# Nanobody variants against CutA

The target was the divalent-cation tolerance protein CutA from Mycobacteriales.

Target sequence: MAEESLVTITITAESADWLAEFTRRLVADRLAACGNILPGVRSIYAWEDKIEDDAEALVLIHTRASSVDEIIRRASVEHPYDTPQILAVPIVEAHDGYREWVLAQTD

Starting nanobody sequence: EVQLVESGGGLVQPGRSLTLSCAASGSITDSNNMGWYRQAPGKQRELVAAIRGGDTYYADSVKGRFTISRDNAKNSIYLQMNSLRPEDTALYYCARNAPYKGKKMYWGQGTQVTVSS

Here is the predicted structure of the unmutated complex.
């Protein structure tokens, strides 16, 4: 089998519960191995010439590279924002056992 | 600033069909996410179907039975509901996603769908 790389996808949203339900669906469909949800995130950004400071939550979703396009597609249509923060970050190195586990969960 | 008006609800027997319509007062484009939510008595509002450009989402409970569509020229989205079940009884809301974080979604007033013998 060709060696598959791993990716972490980051998504923010207003609701940690929304991120949890979205992640649950991905795991159930074997598109993601897991997601770590961090509540209490402050998002500071410019919007219409003002600096905003909003409460959000963040999820780190760990998966294989070949699942990324579908995860982004689902997130884009399901997310409550028109322009959500959805970023894919390559995992350059991983613990061997964890890598094997991620790939087994996303076959 | 954006108003959403639902129509097409009603009382129907199980197994029958209904089409819900939602007209928006402002322009909608392929980049805007629009969706249908529903709320049954005593339950939280849930996303039923969503559309963005050519991409769609359906809740598992309605897959294969419901179809969302959009007509940008008429600033409208639709929900075709086939093979209706009593469990589909709810107040159905049209919604437009928030444009960005920290902003609010736009909601319609809701249209009642009741499925009973």
């Amino acid at each position: 089998m060709a060696e598959e790389s791993l990716v972490t996808i980051t998504i923010t949203a207003e609701s940690a519960d929304w991120l949890a339900e979205f992640t649950r669906r991905l795991v159930a469909d074997r598109l993601a191995a897991c997601g770590n949800i961090l509540p209490g995130v402050r998002s500071i950004y410019a919007w219409e010439d003002k600096i905003e400071d909003d409460a959000e939550a963040l999820v780190l979703i760990h998966t294989r590279a070949s699942s990324v396009d579908e995860i982004i597609r689902r997130a884009s249509v399901e997310h409550p924002y028109d322009t959500p923060q959805i970023l894919a970050v390559p995992i350059v190195e991983a613990h061997d056992g964890y890598r094997e586990w991620v790939l087994a969960q996303t076959d | 600033e954006v108003q959403l008006v639902e129509s097409g609800g009603g009382l129907v027997q199980p197994g029958r069909s209904l089409t819900l319509s939602c007209a928006a007062s402002g322009s909608i484009t392929d980049s805007n996410n629009m969706g249908w939510y529903r709320q049954a008595p005593g339950k939280q509002r849930e996303l039923v179907a969503a559309i963005r450009g050519g991409d769609t989402y359906y809740a598992d409970s309605v897959k294969g039975r419901f179809t969302i569509s959009r007509d940008n020229a008429k600033n409208s989205i639709y929900l075709q509901m086939n093979s209706l079940r009593p469990e589909d009884t709810a107040l159905y809301y049209c919604a437009r996603n928030a444009p960005y974080k920290g902003k609010k979604m736009y909601w319609g007033q809701g249209t009642q769908v009741t499925v009973s013998s």

The site on CutA combined a helical stretch (Arg73, Ser76, Val77, Glu78), the following loop (His79 to Thr83), and strand residues including Tyr45, Trp47, Asp54 and Glu56. Numbering runs sequentially along each chain and follows no antibody scheme.

All structures here, and all gains, losses and unchanged outcomes, were computed rather than measured. Each mutant was built from and compared with the parent, meaning the best nanobody up to that point.

## 1. Ser31Arg and Lys103Gln

Together, Ser31Arg in CDR1 and Lys103Gln in CDR3 increased predicted affinity. Position 31 only grazed target Asp82 before and after. Gln103 still rested against target Trp47 but lacked the lysine's salt bridge to Glu52. Elsewhere, binder Arg52 traded a hydrogen bond to the backbone of target Ser76 for packing on that residue, and binder Asp55 lost its salt bridge to target Arg73. These contacts did not explain the gain, and neither edit could be credited alone. Both were carried forward.

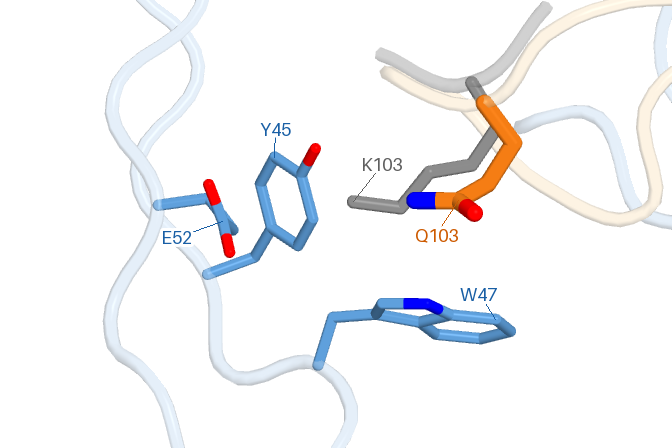
Lys103Gln, with the old side chain in gray, the new one in orange, and target Tyr45, Trp47 and Glu52 in blue. Only one of the repeated predictions is pictured each time, with dashes for its possible hydrogen bonds; a bond that most other predictions lack is treated as absent in the text.

## 2. Tyr57Phe and Lys101Pro

Pairing Tyr57Phe in CDR2 with Lys101Pro in CDR3 was predicted to be severely damaging. In the parent, Tyr57 lay against target Val77 and Glu78. Lys101 packed against target Tyr45, Glu56 and Tyr81, formed a salt bridge with Glu56, and hydrogen-bonded to Tyr45 through its backbone. The mutant could not be placed reliably on CutA. Proline lacks both the charge and the backbone NH, making it the likelier cause, but the edits were not separated. Neither was kept.

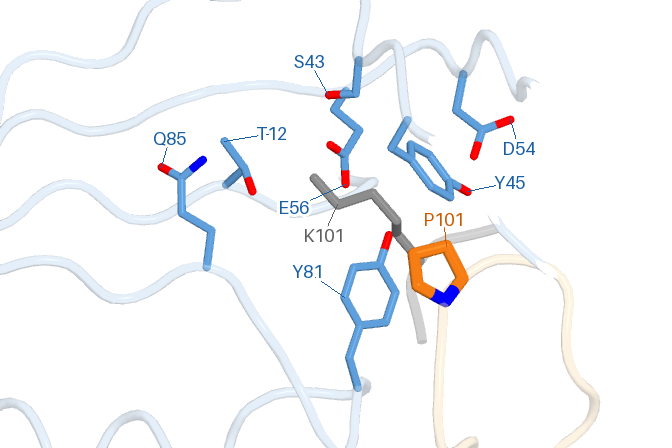
Lys101Pro among target residues including Tyr45, Asp54, Glu56 and Tyr81.

## 3. Pro99Tyr

Predicted affinity decreased sharply with Pro99Tyr in CDR3, so the parent stayed. Pro99 had shared a backbone-to-backbone hydrogen bond with target Thr83, whereas the mutant had no dependable binding geometry. Proline restricts backbone rotation and may have held CDR3 in a shape matching the target's loop.

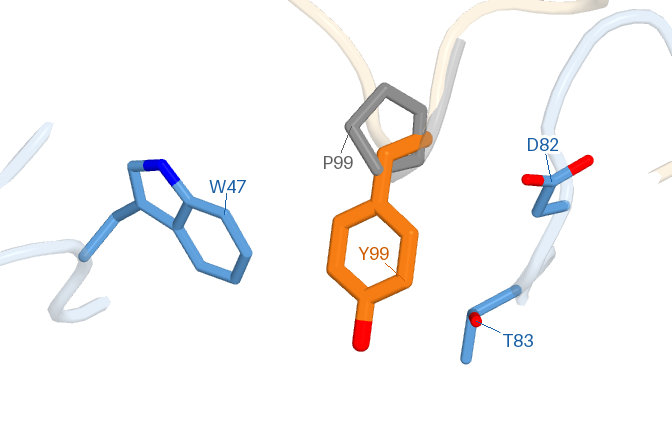
Pro99Tyr beside target Trp47, Asp82 and Thr83.

## 4. Ala98Gly and Pro99Leu

The CDR3 edits Ala98Gly and Pro99Leu were jointly predicted to be very harmful and were dropped. The parent's main chain had hydrogen-bonded to the target's, with Ala98 meeting Pro80 and Asp82, and Pro99 meeting Thr83. No convincing complex emerged for the mutant. Both edits allow more backbone motion, which could have loosened this pairing, though their separate shares were unknown.

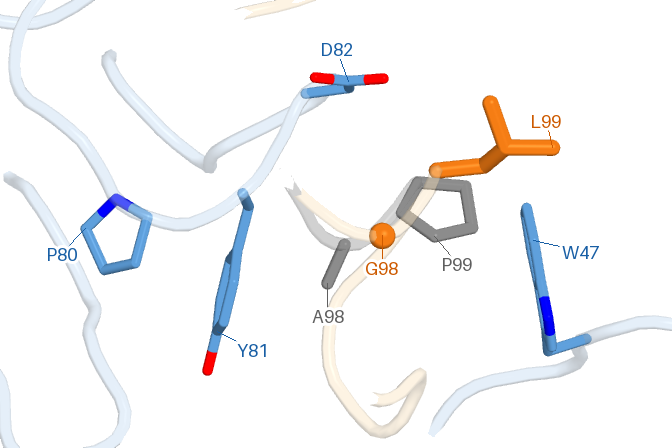
Ala98Gly and Pro99Leu with target Trp47, Pro80, Tyr81 and Asp82.

## 5. Gln103Ser

Gln103Ser brought a large decrease in predicted affinity and was not kept. Glutamine had leaned on target Trp47, while the serine mutant's placement was too uncertain to assign contacts. Serine may have been too short to reach the indole ring.

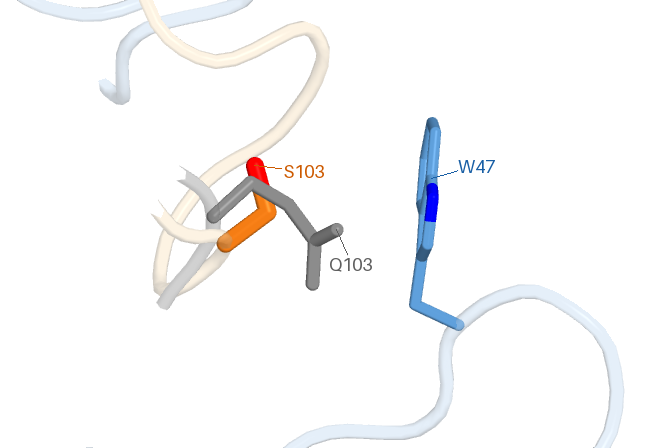
Gln103Ser next to target Trp47.

## 6. Pro99Arg

Pro99Arg was predicted to be strongly damaging, and proline remained. Without a trustworthy model of the complex, the fate of the backbone bond to target Thr83 was unclear. A flexible, charged residue fared as poorly as aromatic tyrosine, suggesting that the loss of proline's constraint was the shared problem.

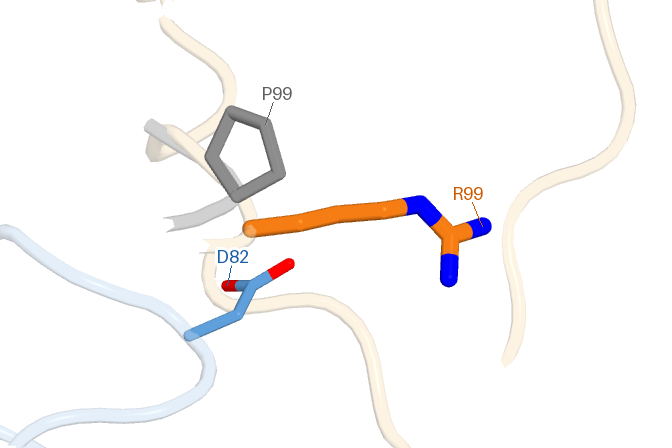
Pro99Arg near target Asp82.

## 7. Tyr100Phe

Tyr100Phe in CDR3 was predicted to be advantageous, and this mutant became the parent. Both rings nestled against target Tyr45, Trp47 and Thr83, so the contact partners alone did not explain the gain. This largely aromatic patch may have preferred a ring without a hydroxyl, which is costly to remove from water unless it finds a hydrogen-bond partner.

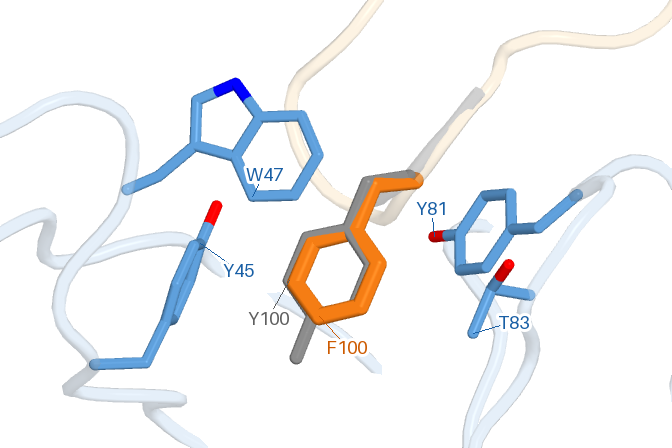
Tyr100Phe with target Tyr45, Trp47, Tyr81 and Thr83.

## 8. Asn97Asp

With Asn97Asp in CDR3, predicted affinity decreased greatly. Asn97 had hydrogen-bonded to the backbone of target His79 and packed against Pro80 and Tyr81. Aspartate preserved the packing but lost the bond and put a negative charge close to target Asp82. The missing amide donor and charge repulsion probably both contributed. Asparagine was retained.

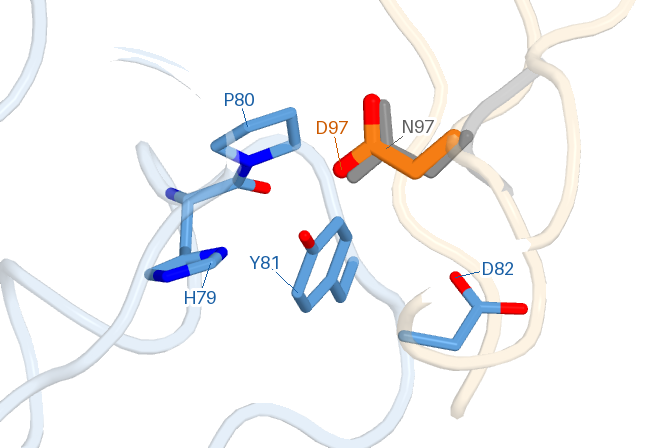
Asn97Asp beside target His79, Pro80, Tyr81 and Asp82.

## 9. Asp55His and Gln103Ile

The mutant combining Asp55His in CDR2 with Gln103Ile showed a steep decrease in predicted affinity and was set aside. In the current parent's model, Asp55 again formed a salt bridge with target Arg73 and packed against Arg73 and Val77, while Gln103 contacted target Trp47. The mutant found no reliable orientation. Removing the acid, putting a branched side chain beside Trp47, or both could have been responsible.

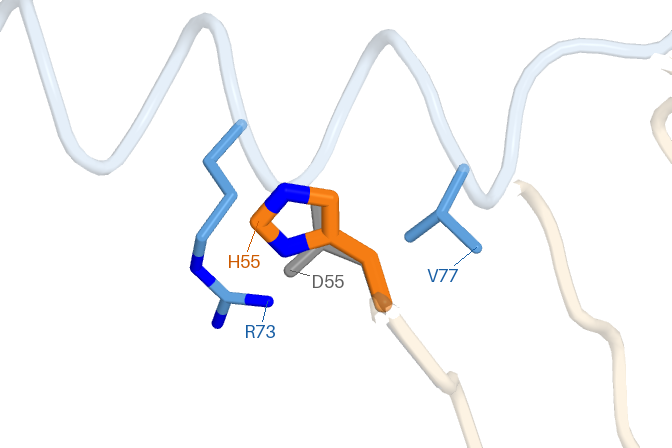
Asp55His with target Arg73 and Val77, the mutant overlaid on the parent's pose.

## 10. Asp55Arg

Asp55Arg was predicted to be highly harmful. The salt bridge to target Arg73 disappeared, and the new arginine only skimmed Arg73, Ser76 and Val77. Reversing the charge likely turned an attraction to the target's helix into repulsion. The parent kept Asp55.

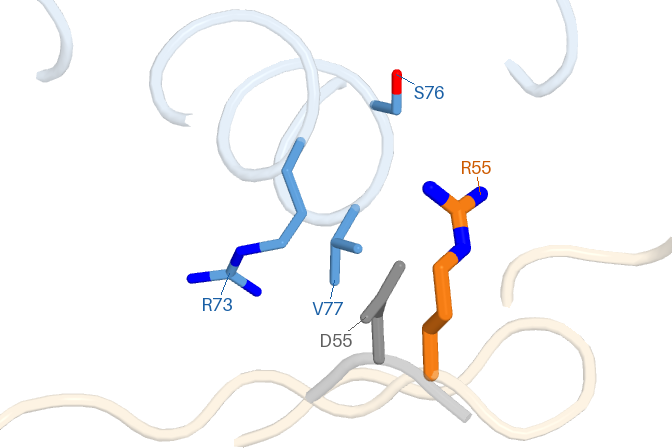
Asp55Arg near target Arg73, Ser76 and Val77.

## 11. Tyr57Gly

Tyr57Gly decreased predicted affinity and was not adopted. Tyrosine had covered target Val77 and Glu78, whereas glycine made only marginal contact with Val77. Loss of the ring's broad packing surface was the plausible cause.

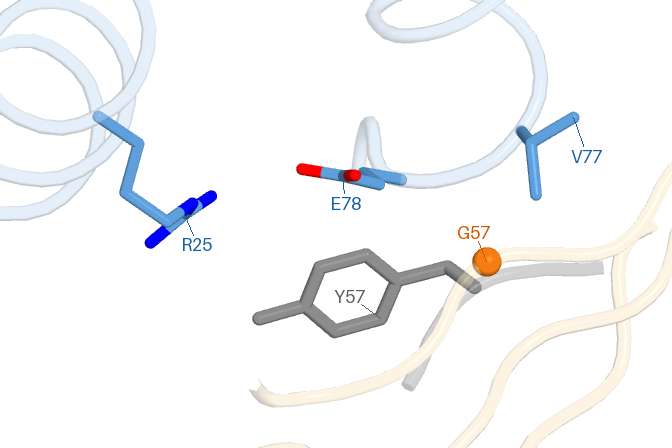
Tyr57Gly with target Arg25, Val77 and Glu78.

## 12. Ile51Ala

Ile51Ala in CDR2 was predicted to be tolerated, with little change either way. Isoleucine and alanine each merely brushed target Val77, so there was apparently little interface to lose. With no clear gain, Ile51 stayed.

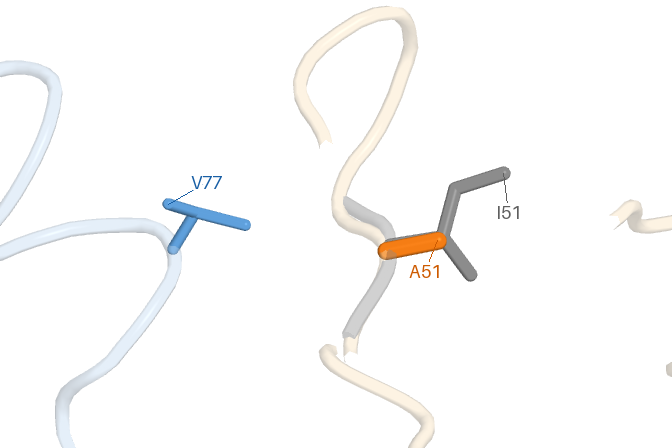
Ile51Ala near target Val77.

## 13. Tyr57Asn

A large decrease in predicted affinity followed Tyr57Asn, leaving the parent unchanged. The ring that had lain on target Val77 and Glu78 was gone, and the complex could not be modelled with confidence. As with glycine, this suggested a need for a large packing surface, although the contacts did not reveal why asparagine fared worse.

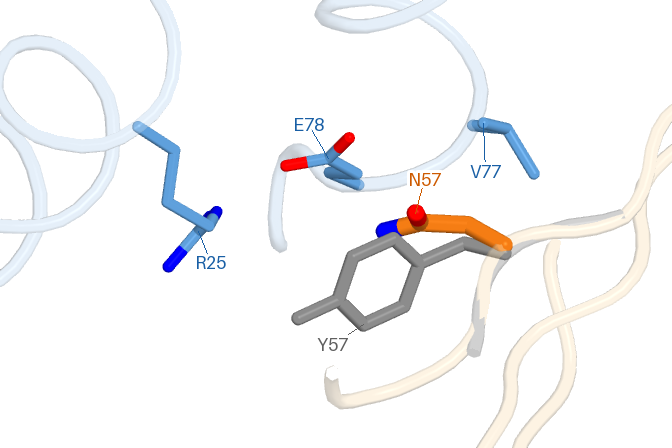
Tyr57Asn with target Arg25, Val77 and Glu78, the mutant superposed on the parent's pose.

## 14. Gln103Leu

Gln103Leu was predicted to be harmful and was discarded. Leucine sat against target Trp47 as glutamine had, so no lost contact accounted for the result. Taken with the serine mutant, it hinted that both reach and a polar tip mattered here.

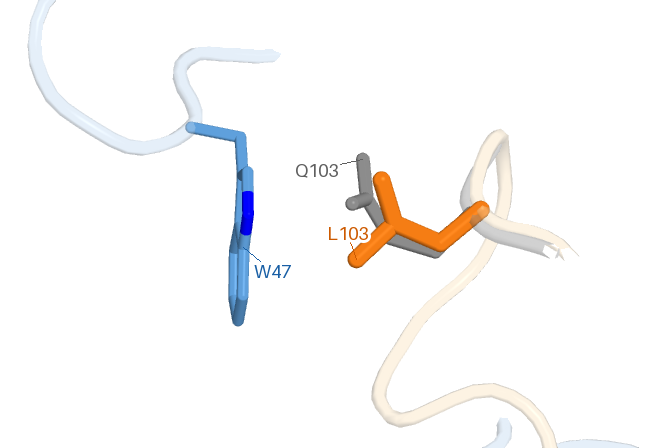
Gln103Leu beside target Trp47.

## 15. Asn33Thr

Asn33Thr in CDR1 was predicted to be helpful and was carried forward. Threonine kept the hydrogen bond from its backbone to target Asp82 but gave up asparagine's bond to the backbone of target Ser76. The gain was not evident from the contacts. A compact, beta-branched residue may have steadied the local backbone.

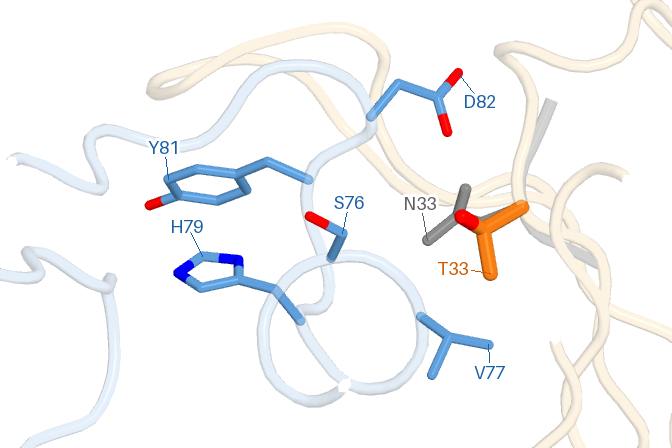
Asn33Thr with target Ser76, Val77, His79, Tyr81 and Asp82.

## 16. Thr33Lys

Thr33Lys, made in the new parent, was predicted to be very damaging. Lysine retained the backbone bond to target Asp82, added hydrogen bonds to the backbones of Val77 and His79, and packed against Val77. Binder Arg52, however, lost its own packing on Val77. Crowding a long, positive side chain into this space may have cost more than the added contacts returned. Thr33 was kept.

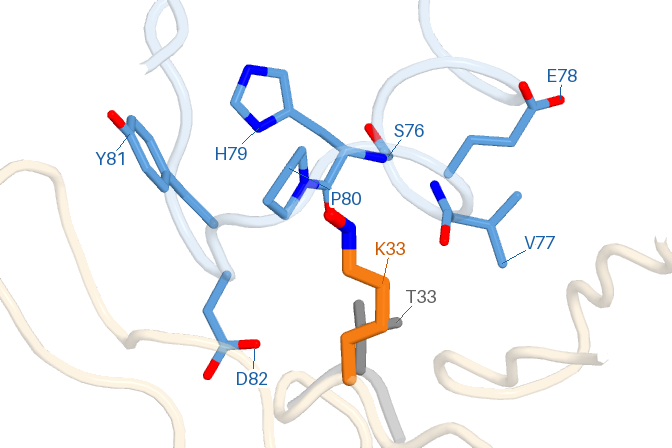
Thr33Lys alongside the target segment from Ser76 to Asp82.

## The best design and what CutA wants from a binder

The best design was mutant 15, carrying Ser31Arg, Asn33Thr, Tyr100Phe and Lys103Gln. Its predicted affinity was far above that of the starting nanobody, and its interface was modelled with moderate confidence.

Final sequence: EVQLVESGGGLVQPGRSLTLSCAASGSITDRNTMGWYRQAPGKQRELVAAIRGGDTYYADSVKGRFTISRDNAKNSIYLQMNSLRPEDTALYYCARNAPFKGQKMYWGQGTQVTVSS

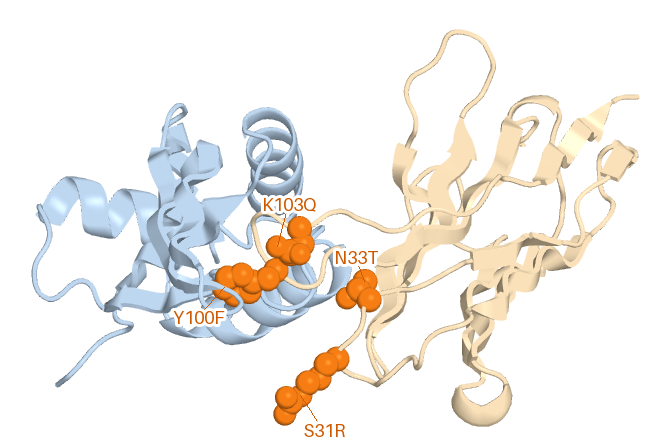
The whole final complex, with CutA in pale blue, the nanobody in pale orange, and side chains that differ from the start as orange spheres.

Along the target's His79 to Thr83 loop, the predictions favored a neutral hydrogen-bond donor at binder position 97 and backbone pairing through Ala98 and Pro99. Binder Asn32, Arg52 and a compact Thr33 also engaged target Asp82.

At the target's strands, they favored a nonpolar aromatic ring at binder position 100, and glutamine over serine or leucine at 103. Binder Lys101 paired with target Glu56, though it was never edited alone, and the backbone of binder Gly102 bonded to target Asp54. At the helix, they favored an acid at binder position 55 facing Arg73 and a large ring at 57 over Val77 and Glu78. Binder position 51 accepted a smaller side chain.

The predictions argued against replacing Pro99, shrinking Tyr57, placing an acid at 97, or introducing a long, positive side chain at 33 or 55.